Nanobody design against a predicted nucleotidyltransferase from Eubacteriales

Target, a predicted nucleotidyltransferase from Eubacteriales (possibly one domain of it): MVQTNAVKENINKLINDLQKKNIRVSYIVLYGSHAKGRAGKDSDIDIAVISPDFGQNPLNDSKVVYKSIFNLDIEPNFDVKTFSLEEFEKNNHYFVKEIKRTGKKIYPSV

Starting nanobody, numbered sequentially along the chain, as is the target: QVQLVESGGGLVQAGGSLRLSCAASGSVSSSANVGWYRQAPGKQRELVAAIFGIDGGLYADSVKGRFTLSRDNAKNTVYLQMNSLKPEDTAVYYCNVRQGGNYWGQGTQVTVSS

This is the structural model for those sequences.
């Protein structure tokens, strides 16, 4: 499992940048091979970003998050899925079930 | 390991066009994030355009409507078509591939004269 201080610091940088853009972040969930501790050396880190401000324009939601990631020069790179809070809570997306089953909520932190 | 080589830069008059190419050597996934950054003298490097995932794309506000990013996975090459060039577009342009890590080319100079 990759939950290093570096990953948590990069997640905090991303959250801060999104908040400066008036995007509230409800959850960030680490999932996929990194959540399972099976990630390869050059694998992206799979994260889901859940916001009540997402859902109106899913393509734009993704662009906003990726623009923050690219400007922050985060390494290793994040592979991002975006969900509205409603979408995530109601399992309205086929990836949501897999993310909930395999993922670890890393924001808010305990 | 990925190596990137940019080409297509040069001197052009304002209003002109250039097409930048970035040839990758090594294995680049069709879903890798790819893009272009630029750095003018005395300024920080800034994002110009990027493709994220398979079908996503974004552009800096200063280049929207003038620049078009594309990729040709069969040729392992990324392109930046730059139209309606302005003197403020003068910079060194860097190709970028994000696939776990960040990979950068050496840059290609674009100079737009008034």
């Amino acid at each position: 499992m990759v939950q290093t201080n570096a990953v948590k610091e990069n997640i905090n940088k991303l959250i801060n940048d999104l908040q400066k853009k008036n995007i509230r972040v409800s959850y960030i969930v680490l999932y996929g091979s990194h959540a399972k501790g099976r990630a390869g050396k050059d694998s992206d880190i799979d994260i889901a970003v859940i916001s009540p401000d997402f859902g109106q324009n899913p393509l734009n939601d993704s662009k906003v998050v990726y623009k923050s990631i690219f400007n922050l020069d985060i390494e290793p790179n994040f592979d991002v899925k975006t969900f509205s809070l409603e979408e995530f809570e109601k399992n309205n997306h086929y990836f949501v079930k897999e993310i909930k089953r395999t993922g670890k909520k890393i924001y808010p932190s305990v | 390991q990925v190596q990137l080589v940019e080409s297509g830069g040069g001197l052009v008059q304002a209003g002109g066009s250039l097409r930048l190419s970035c040839a990758a050597s090594g294995s680049v996934s069709s879903s890798a994030n790819v893009g272009w950054y630029r750095q003018a003298p005395g300024k920080q490097r800034e994002l110009v355009a990027a493709i994220f995932g398979i079908d996503g794309g974004l552009y800096a506000d200063s280049v929207k409507g003038r620049f078009t990013l594309s990729r040709d996975n069969a040729k392992n090459t990324v392109y930046l078509q730059m139209n309606s060039l302005k003197p403020e577009d003068t910079a060194v342009y860097y190709c970028n591939v994000r696939q776990g890590g960040n990979y950068w080319g050496q840059g290609t100079q674009v100079t737009v004269s008034s």

Every structure and binding outcome described here was computed, and none was measured.

The first variant, Tyr103Phe in the nanobody's CDR3, was predicted to diminish binding relative to the starting design. Tyr103 had only grazed target Asp42, and without its hydroxyl the nanobody could not be placed reliably. So faint a contact did not explain the loss. The starting design remained the incumbent, the best design so far and the basis for the next variant.

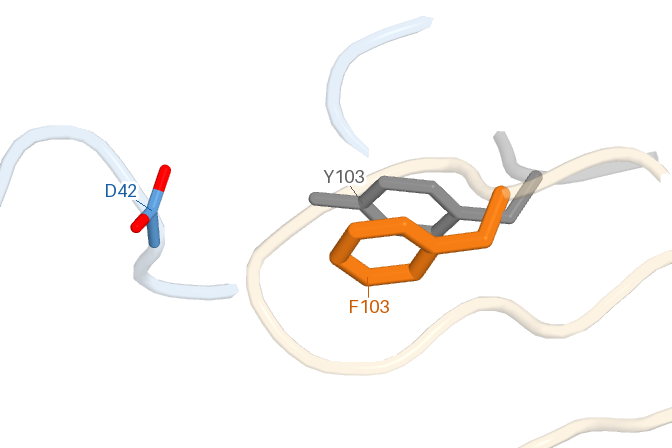
Tyr103Phe near target Asp42, with the old side chain in gray, the new one in orange and target residues in blue. Here and below, any dashes link polar atoms that lie close in one sampled model; some don't hold up in repeat predictions, and the text doesn't count them.

With Asn102Gln, also in CDR3, the modelled interaction got stronger. Asn102 had hydrogen-bonded to target Asp73 and Glu75 and rested against the latter. The longer glutamine kept only the bond to Asp73, while nanobody Asn33 in CDR1 gained one to target Asn77. The benefit may have come from a small resettling of the interface, since position 102 itself lost contacts. This variant became the incumbent.

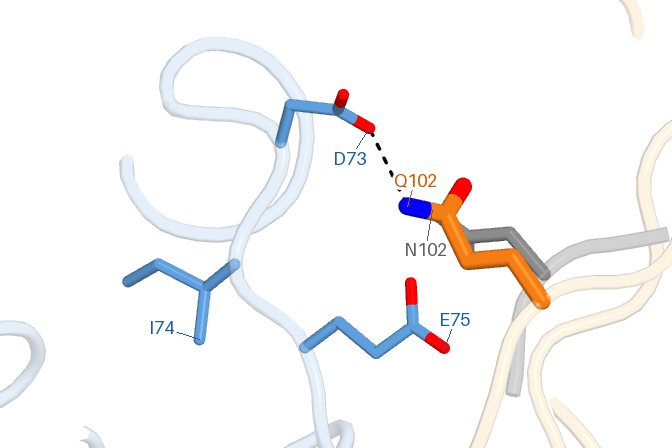
Asn102Gln with target Asp73, Ile74 and Glu75.

Asn96Glu, at the base of CDR3, was predicted to diminish binding sharply and was discarded. Asn96 had made no consistent contact with the target, yet the glutamate variant had no dependable binding mode. The new charge may have disturbed the loop's footing, though the contacts gave no explanation.

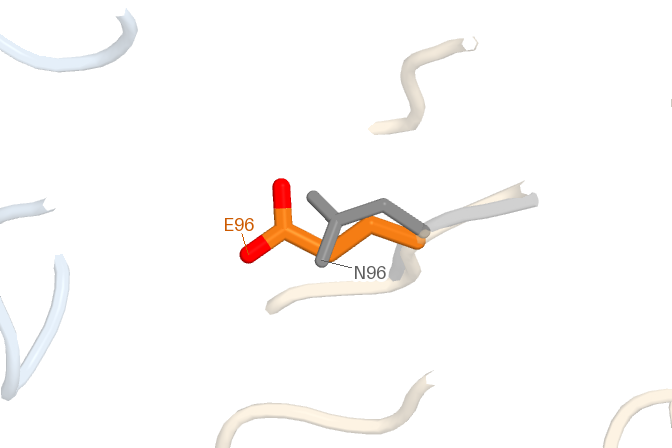
Asn96Glu overlaid on the incumbent's pose, with no target residue close enough to draw.

The modelled interaction became much weaker with Arg98Gln in CDR3. Arg98 had hydrogen-bonded to the backbone of target Phe70 and Ile74 while lying against Phe70 and Asn77. Glutamine can also donate hydrogen bonds, but it is shorter and uncharged, and no reliable complex emerged. The incumbent kept its arginine.

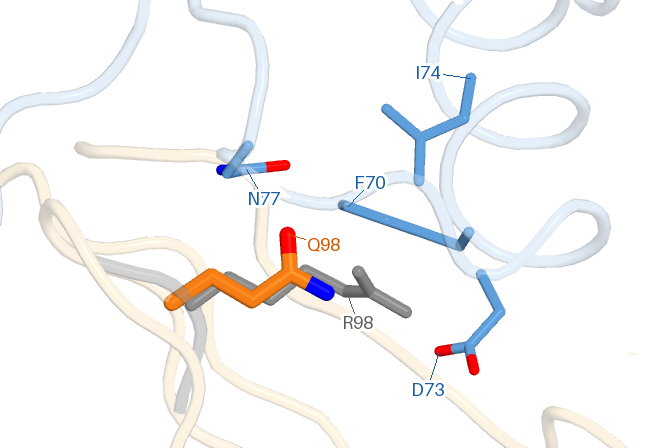
Arg98Gln overlaid on the incumbent's pose, with target Phe70, Asp73, Ile74 and Asn77.

Arg98Leu likewise brought a large drop in predicted binding and was dropped. Leucine could in principle cover part of target Phe70, but its side chain offers nothing to backbone carbonyls. The nanobody's position became uncertain, suggesting that hydrophobic contact alone was insufficient here.

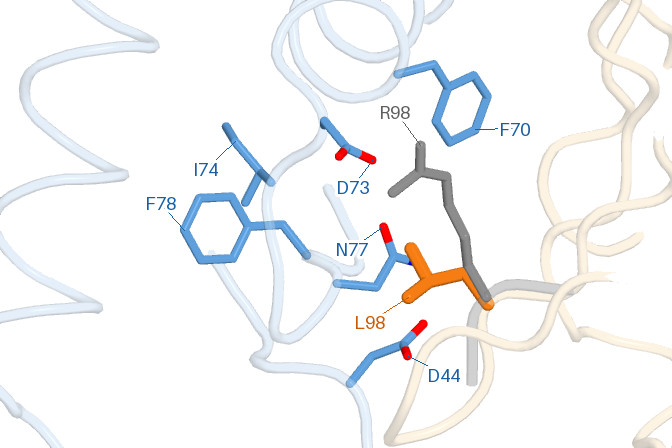
Arg98Leu overlaid on the incumbent's pose, with target residues including Phe70, Ile74 and Asn77.

Gly53Asn and Gly57Thr, made together in CDR2, were predicted to boost binding. Gly53 had had no stable partner, whereas Asn53 hydrogen-bonded to Tyr66 on the target helix that also carries Phe70. Position 57 only brushed target Lys63, before and after. The new bond was a plausible source of the gain, but replacing glycines can also stiffen a loop, and neither substitution was tested alone. Both passed into the new incumbent.

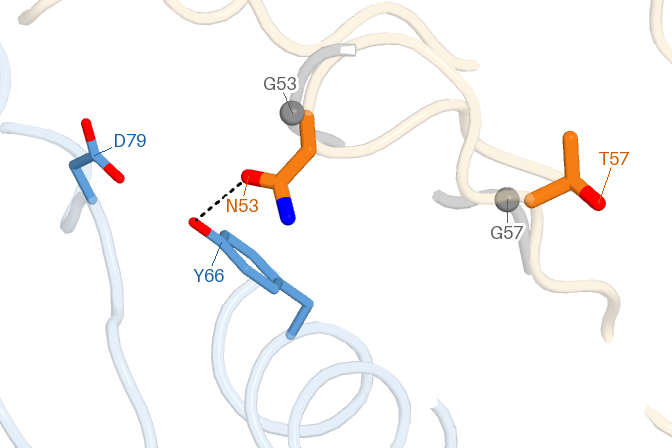
Gly53Asn and Gly57Thr with target Tyr66 and Asp79.

Combining Thr57Ser in CDR2 with Arg98Asn in CDR3 made the modelled interaction far weaker, and neither was kept. No trustworthy placement was found. Thr57 had been marginal to the interface, while asparagine was probably too short to reproduce the arginine's bonds to the target backbone. The earlier results pointed to position 98, although this pair could not separate the effects.

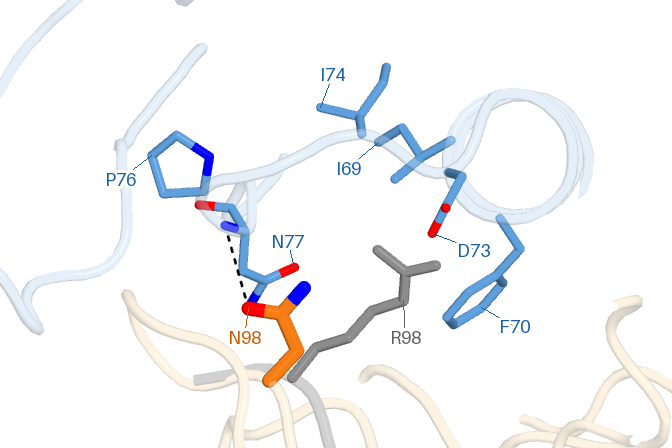
Arg98Asn with target residues including Phe70, Ile74 and Asn77.

Arg98Ile was predicted to diminish binding greatly, leaving the incumbent in place. Branched and nonpolar, the isoleucine side chain could not replace the hydrogen bonds to target Phe70 and Ile74, and the complex was again poorly defined.

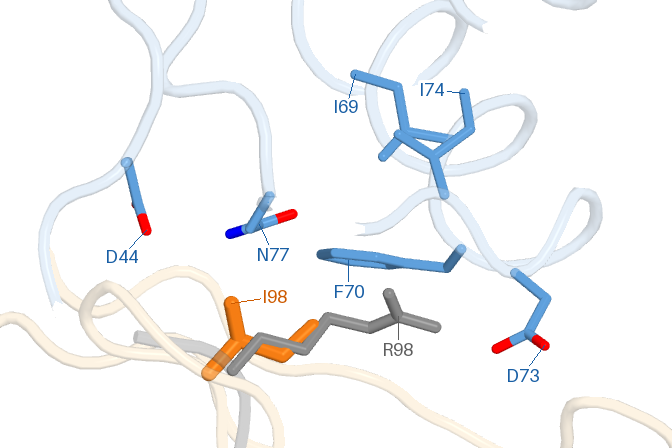
Arg98Ile overlaid on the incumbent's pose, with target residues including Phe70, Ile74 and Asn77.

With Arg98Tyr, the modelled interaction was also far weaker, and the variant was set aside without a convincing pose. Tyrosine has length and a hydroxyl, but a rigid, neutral ring apparently could not stand in for a flexible, charged chain able to donate hydrogen bonds in several directions.

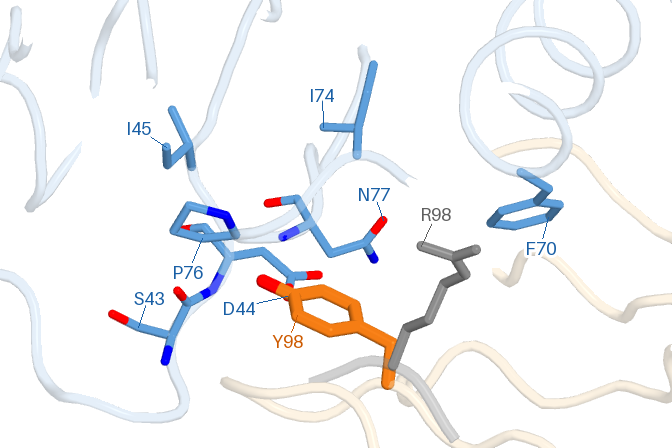
Arg98Tyr overlaid on the incumbent's pose, with target residues including Asp44, Phe70, Ile74 and Asn77.

Gly101Arg in CDR3 was predicted to boost binding. The glycine had merely skirted target Lys41 and Glu75. Arginine formed a salt bridge with target Asp42 and lay against Glu75, and neighbouring nanobody Gln102 gained a hydrogen bond from its backbone to Glu75. A long, positive side chain appeared to suit these acidic target loops, and the variant took over as incumbent.

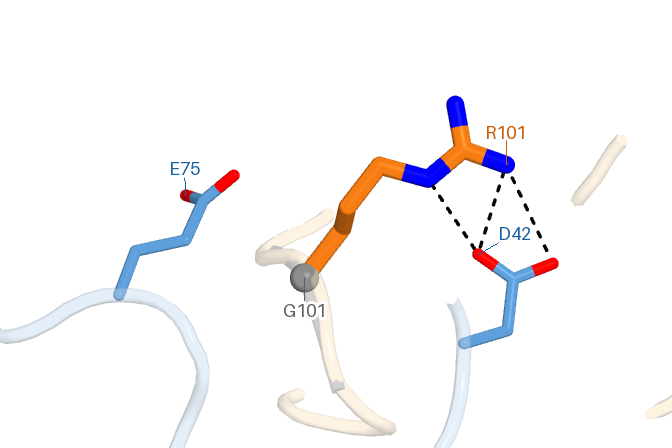
Gly101Arg with target Asp42 and Glu75.

The CDR3 pair Gln99Asn and Gly100Pro left the modelled interaction much weaker and was rejected. Position 99 stayed peripheral, near target Asp42. Gly100 had used its backbone to hydrogen-bond to target Asp44 and to the backbone of Asn77. Proline kept the Asn77 bond and pressed against target Asp42, Ser43, Pro76 and Asn77, but lost the Asp44 bond, and nanobody Phe52 lost touch with target Leu59. Proline's bulk and lack of a backbone NH were likely causes, though the substitutions were not separated.

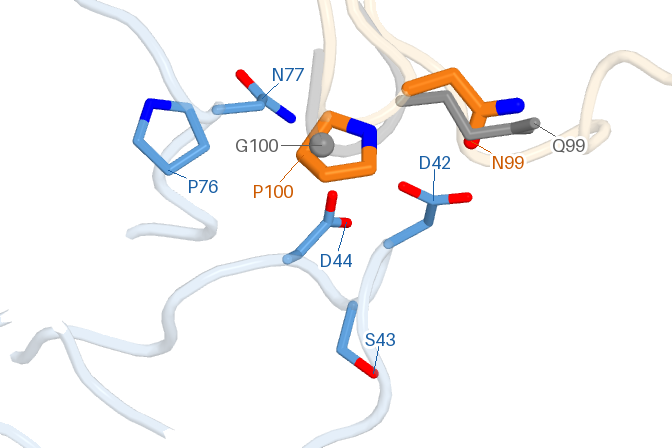
Gln99Asn and Gly100Pro with target Asp42, Ser43, Asp44, Pro76 and Asn77.

Gln99Asn with Arg101Lys was predicted to diminish binding, so the incumbent stood. Asn99, like the glutamine, only skimmed target Asp42 and Asp44. Lys101 preserved the salt bridge to Asp42 but not the contact with target Glu75, and nanobody Asn33 lost its bond to target Asn77. Arginine's broader head may have spanned the acidic residues better, but Asn99 could also have contributed.

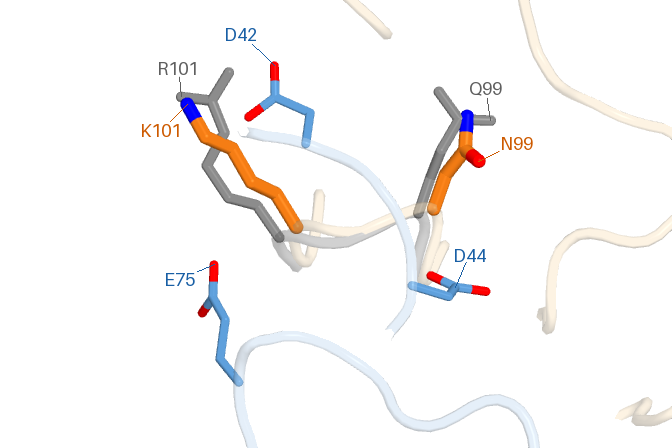
Gln99Asn and Arg101Lys with target Asp42, Asp44 and Glu75.

Phe52Tyr in CDR2 left predicted binding essentially unchanged and was not adopted. Phe52 had lain along the target helix against Leu59, Ser62, Lys63, Tyr66 and Phe70. Tyrosine kept all of these except Leu59, and its hydroxyl found no hydrogen-bond partner on the target. Either aromatic ring seemed to serve.

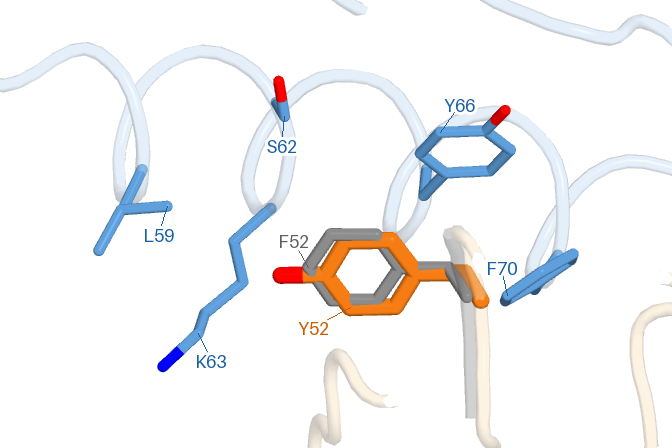
Phe52Tyr with target Leu59, Ser62, Lys63, Tyr66 and Phe70.

The modelled interaction got weaker with Phe52Leu, and phenylalanine was retained. Leucine still met target Lys63, Tyr66 and Phe70 but no longer reached Leu59 or Ser62, and nanobody Leu47 lost contact with target Asn71. A new bond from nanobody Asn53 to target Asp79 did not compensate. The smaller side chain probably covered too little of the helix.

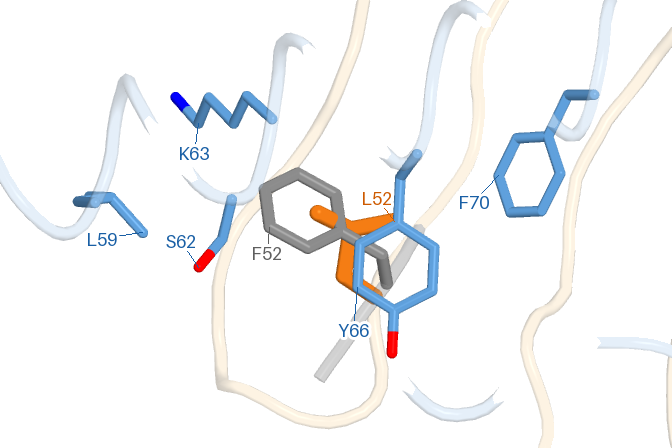
Phe52Leu with target Leu59, Ser62, Lys63, Tyr66 and Phe70.

Asn33Asp in CDR1 made no clear difference to predicted binding, and the incumbent stayed. Aspartate kept the asparagine's contact with target Phe70 and its hydrogen bond to Asn77, but brought a negative charge close to target Asp44. Nanobody Leu47 and Phe52 lost their contacts with target Asn71 and Leu59, respectively, and nanobody Asp61 lost its salt bridge to target Lys67. The contacts did not explain why this cost so little.

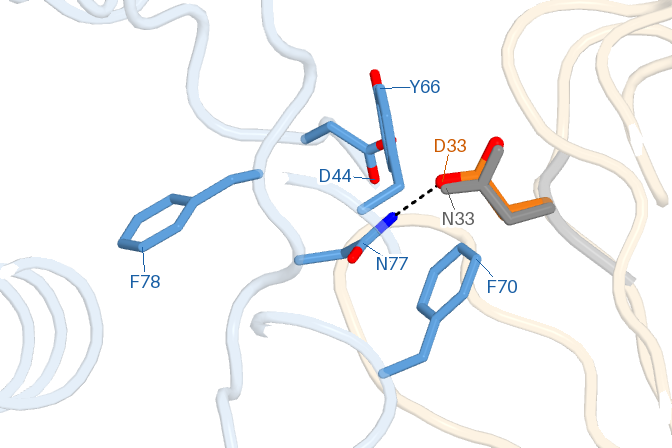
Asn33Asp with target Asp44, Tyr66, Phe70, Asn77 and Phe78.

Arg98Tyr, now made in the incumbent carrying Arg101, was again predicted to diminish binding severely and was not kept. Without the Arg98 bonds to the target backbone there was no reliable pose, so a nearby arginine evidently could not take over that role.

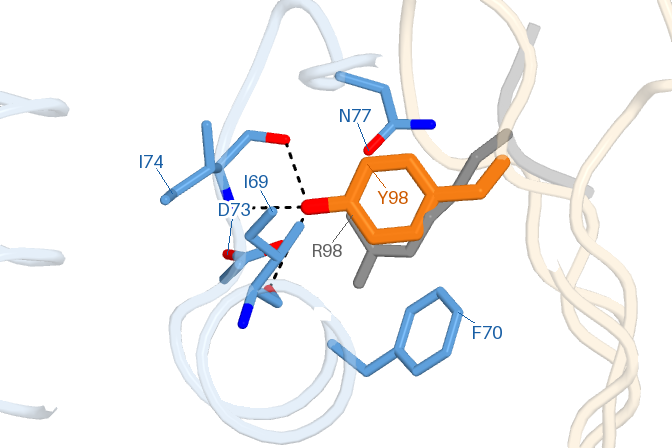
Arg98Tyr with target Ile69, Phe70, Asp73, Ile74 and Asn77.

Gly100Arg in CDR3 weakened the modelled interaction greatly and was discarded. The glycine's backbone bonds to target Asp44 and Asn77 both disappeared, and arginine made only glancing contact with target Asp42, Asp44 and Pro76. Nanobody Asn33, Leu47 and Phe52 also lost contacts. Despite the acidic surroundings, a side chain here seemed to prevent the loop's close approach.

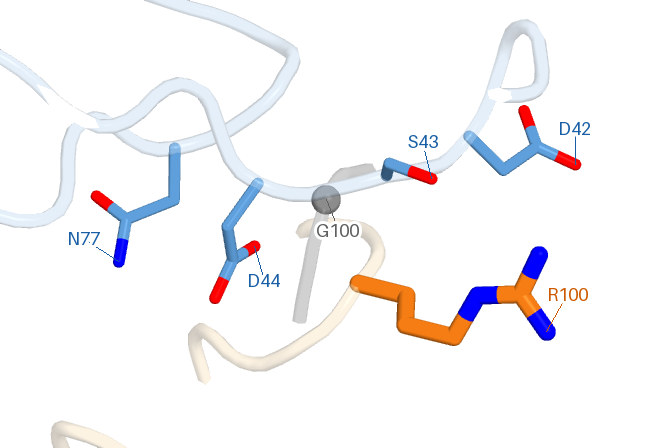
Gly100Arg with target Asp42, Ser43, Asp44 and Asn77.

Gly100Ala was also predicted to diminish binding sharply, and glycine stayed. Alanine touched target Asp42 and kept the backbone bond to Asp44, but lost the one to Asn77, while nanobody Asn33, Leu47 and Phe52 again lost contacts. Taken with proline and arginine, this suggested that the position needed either glycine's minimal size or its backbone freedom.

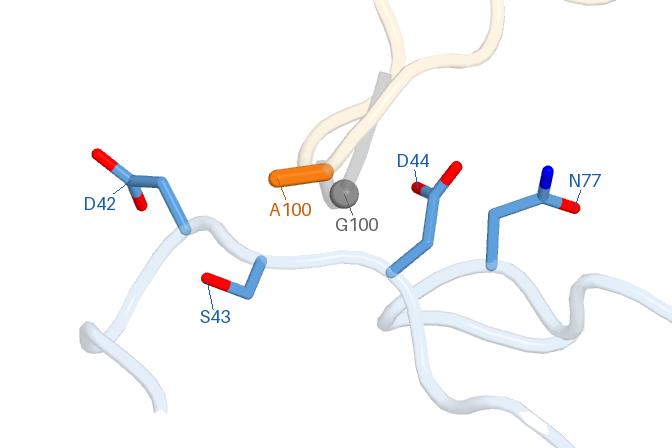
Gly100Ala with target Asp42, Ser43, Asp44 and Asn77.

With Leu58Gln in CDR2, the modelled interaction got weaker, and the substitution was not kept. Leu58 had nestled among target Lys63, Tyr66, Lys67 and Phe70. Glutamine stayed against the lysines but left the aromatic rings. Nanobody Asn53 also lost its bond to target Tyr66, and Leu47 its contact with target Asn71. A polar amide was probably a poor match for this hydrophobic patch.

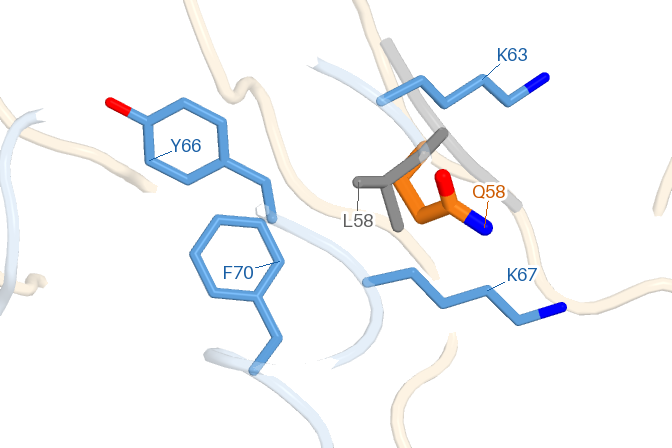
Leu58Gln with target Lys63, Tyr66, Lys67 and Phe70.

The best design overall carried Gly53Asn, Gly57Thr, Gly101Arg and Asn102Gln. Its interface was modelled with confidence, and its predicted binding was far stronger than that of the starting design.

Final sequence: QVQLVESGGGLVQAGGSLRLSCAASGSVSSSANVGWYRQAPGKQRELVAAIFNIDGTLYADSVKGRFTLSRDNAKNTVYLQMNSLKPEDTAVYYCNVRQGRQYWGQGTQVTVSS

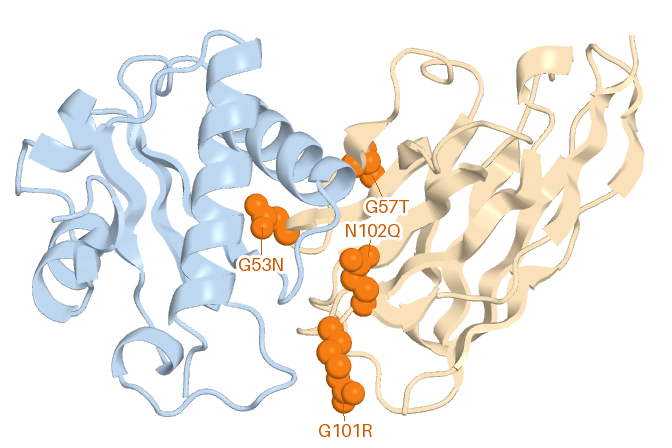
The final complex, with the target in pale blue, the nanobody in pale orange and the side chains that differ from the start as orange spheres.

Along the target helix, the predictions favored hydrophobic cover around Tyr66 and Phe70, supplied by an aromatic ring at nanobody position 52 and leucine at 58. Nanobody Asn33, Leu47 and Ala50 also surrounded target Phe70, and Tyr37 hydrogen-bonded to its backbone. Polar contacts bordered this patch, from nanobody Asn53 (introduced with Thr57) to target Tyr66 and from nanobody Tyr59 and Asp61 to target Lys67.

At the target's acidic loops, the predictions favored nanobody Arg98 to bind the backbone of Phe70 and Ile74, Gly100 to bring the CDR3 backbone up to Asp44 and Asn77, Arg101 to reach Asp42 and Glu75, and Gln102 to bond with Asp73. They weighed most heavily against replacing Arg98 or Gly100 and against glutamate at 96, and less heavily against leucine at 52, glutamine at 58 and phenylalanine at 103.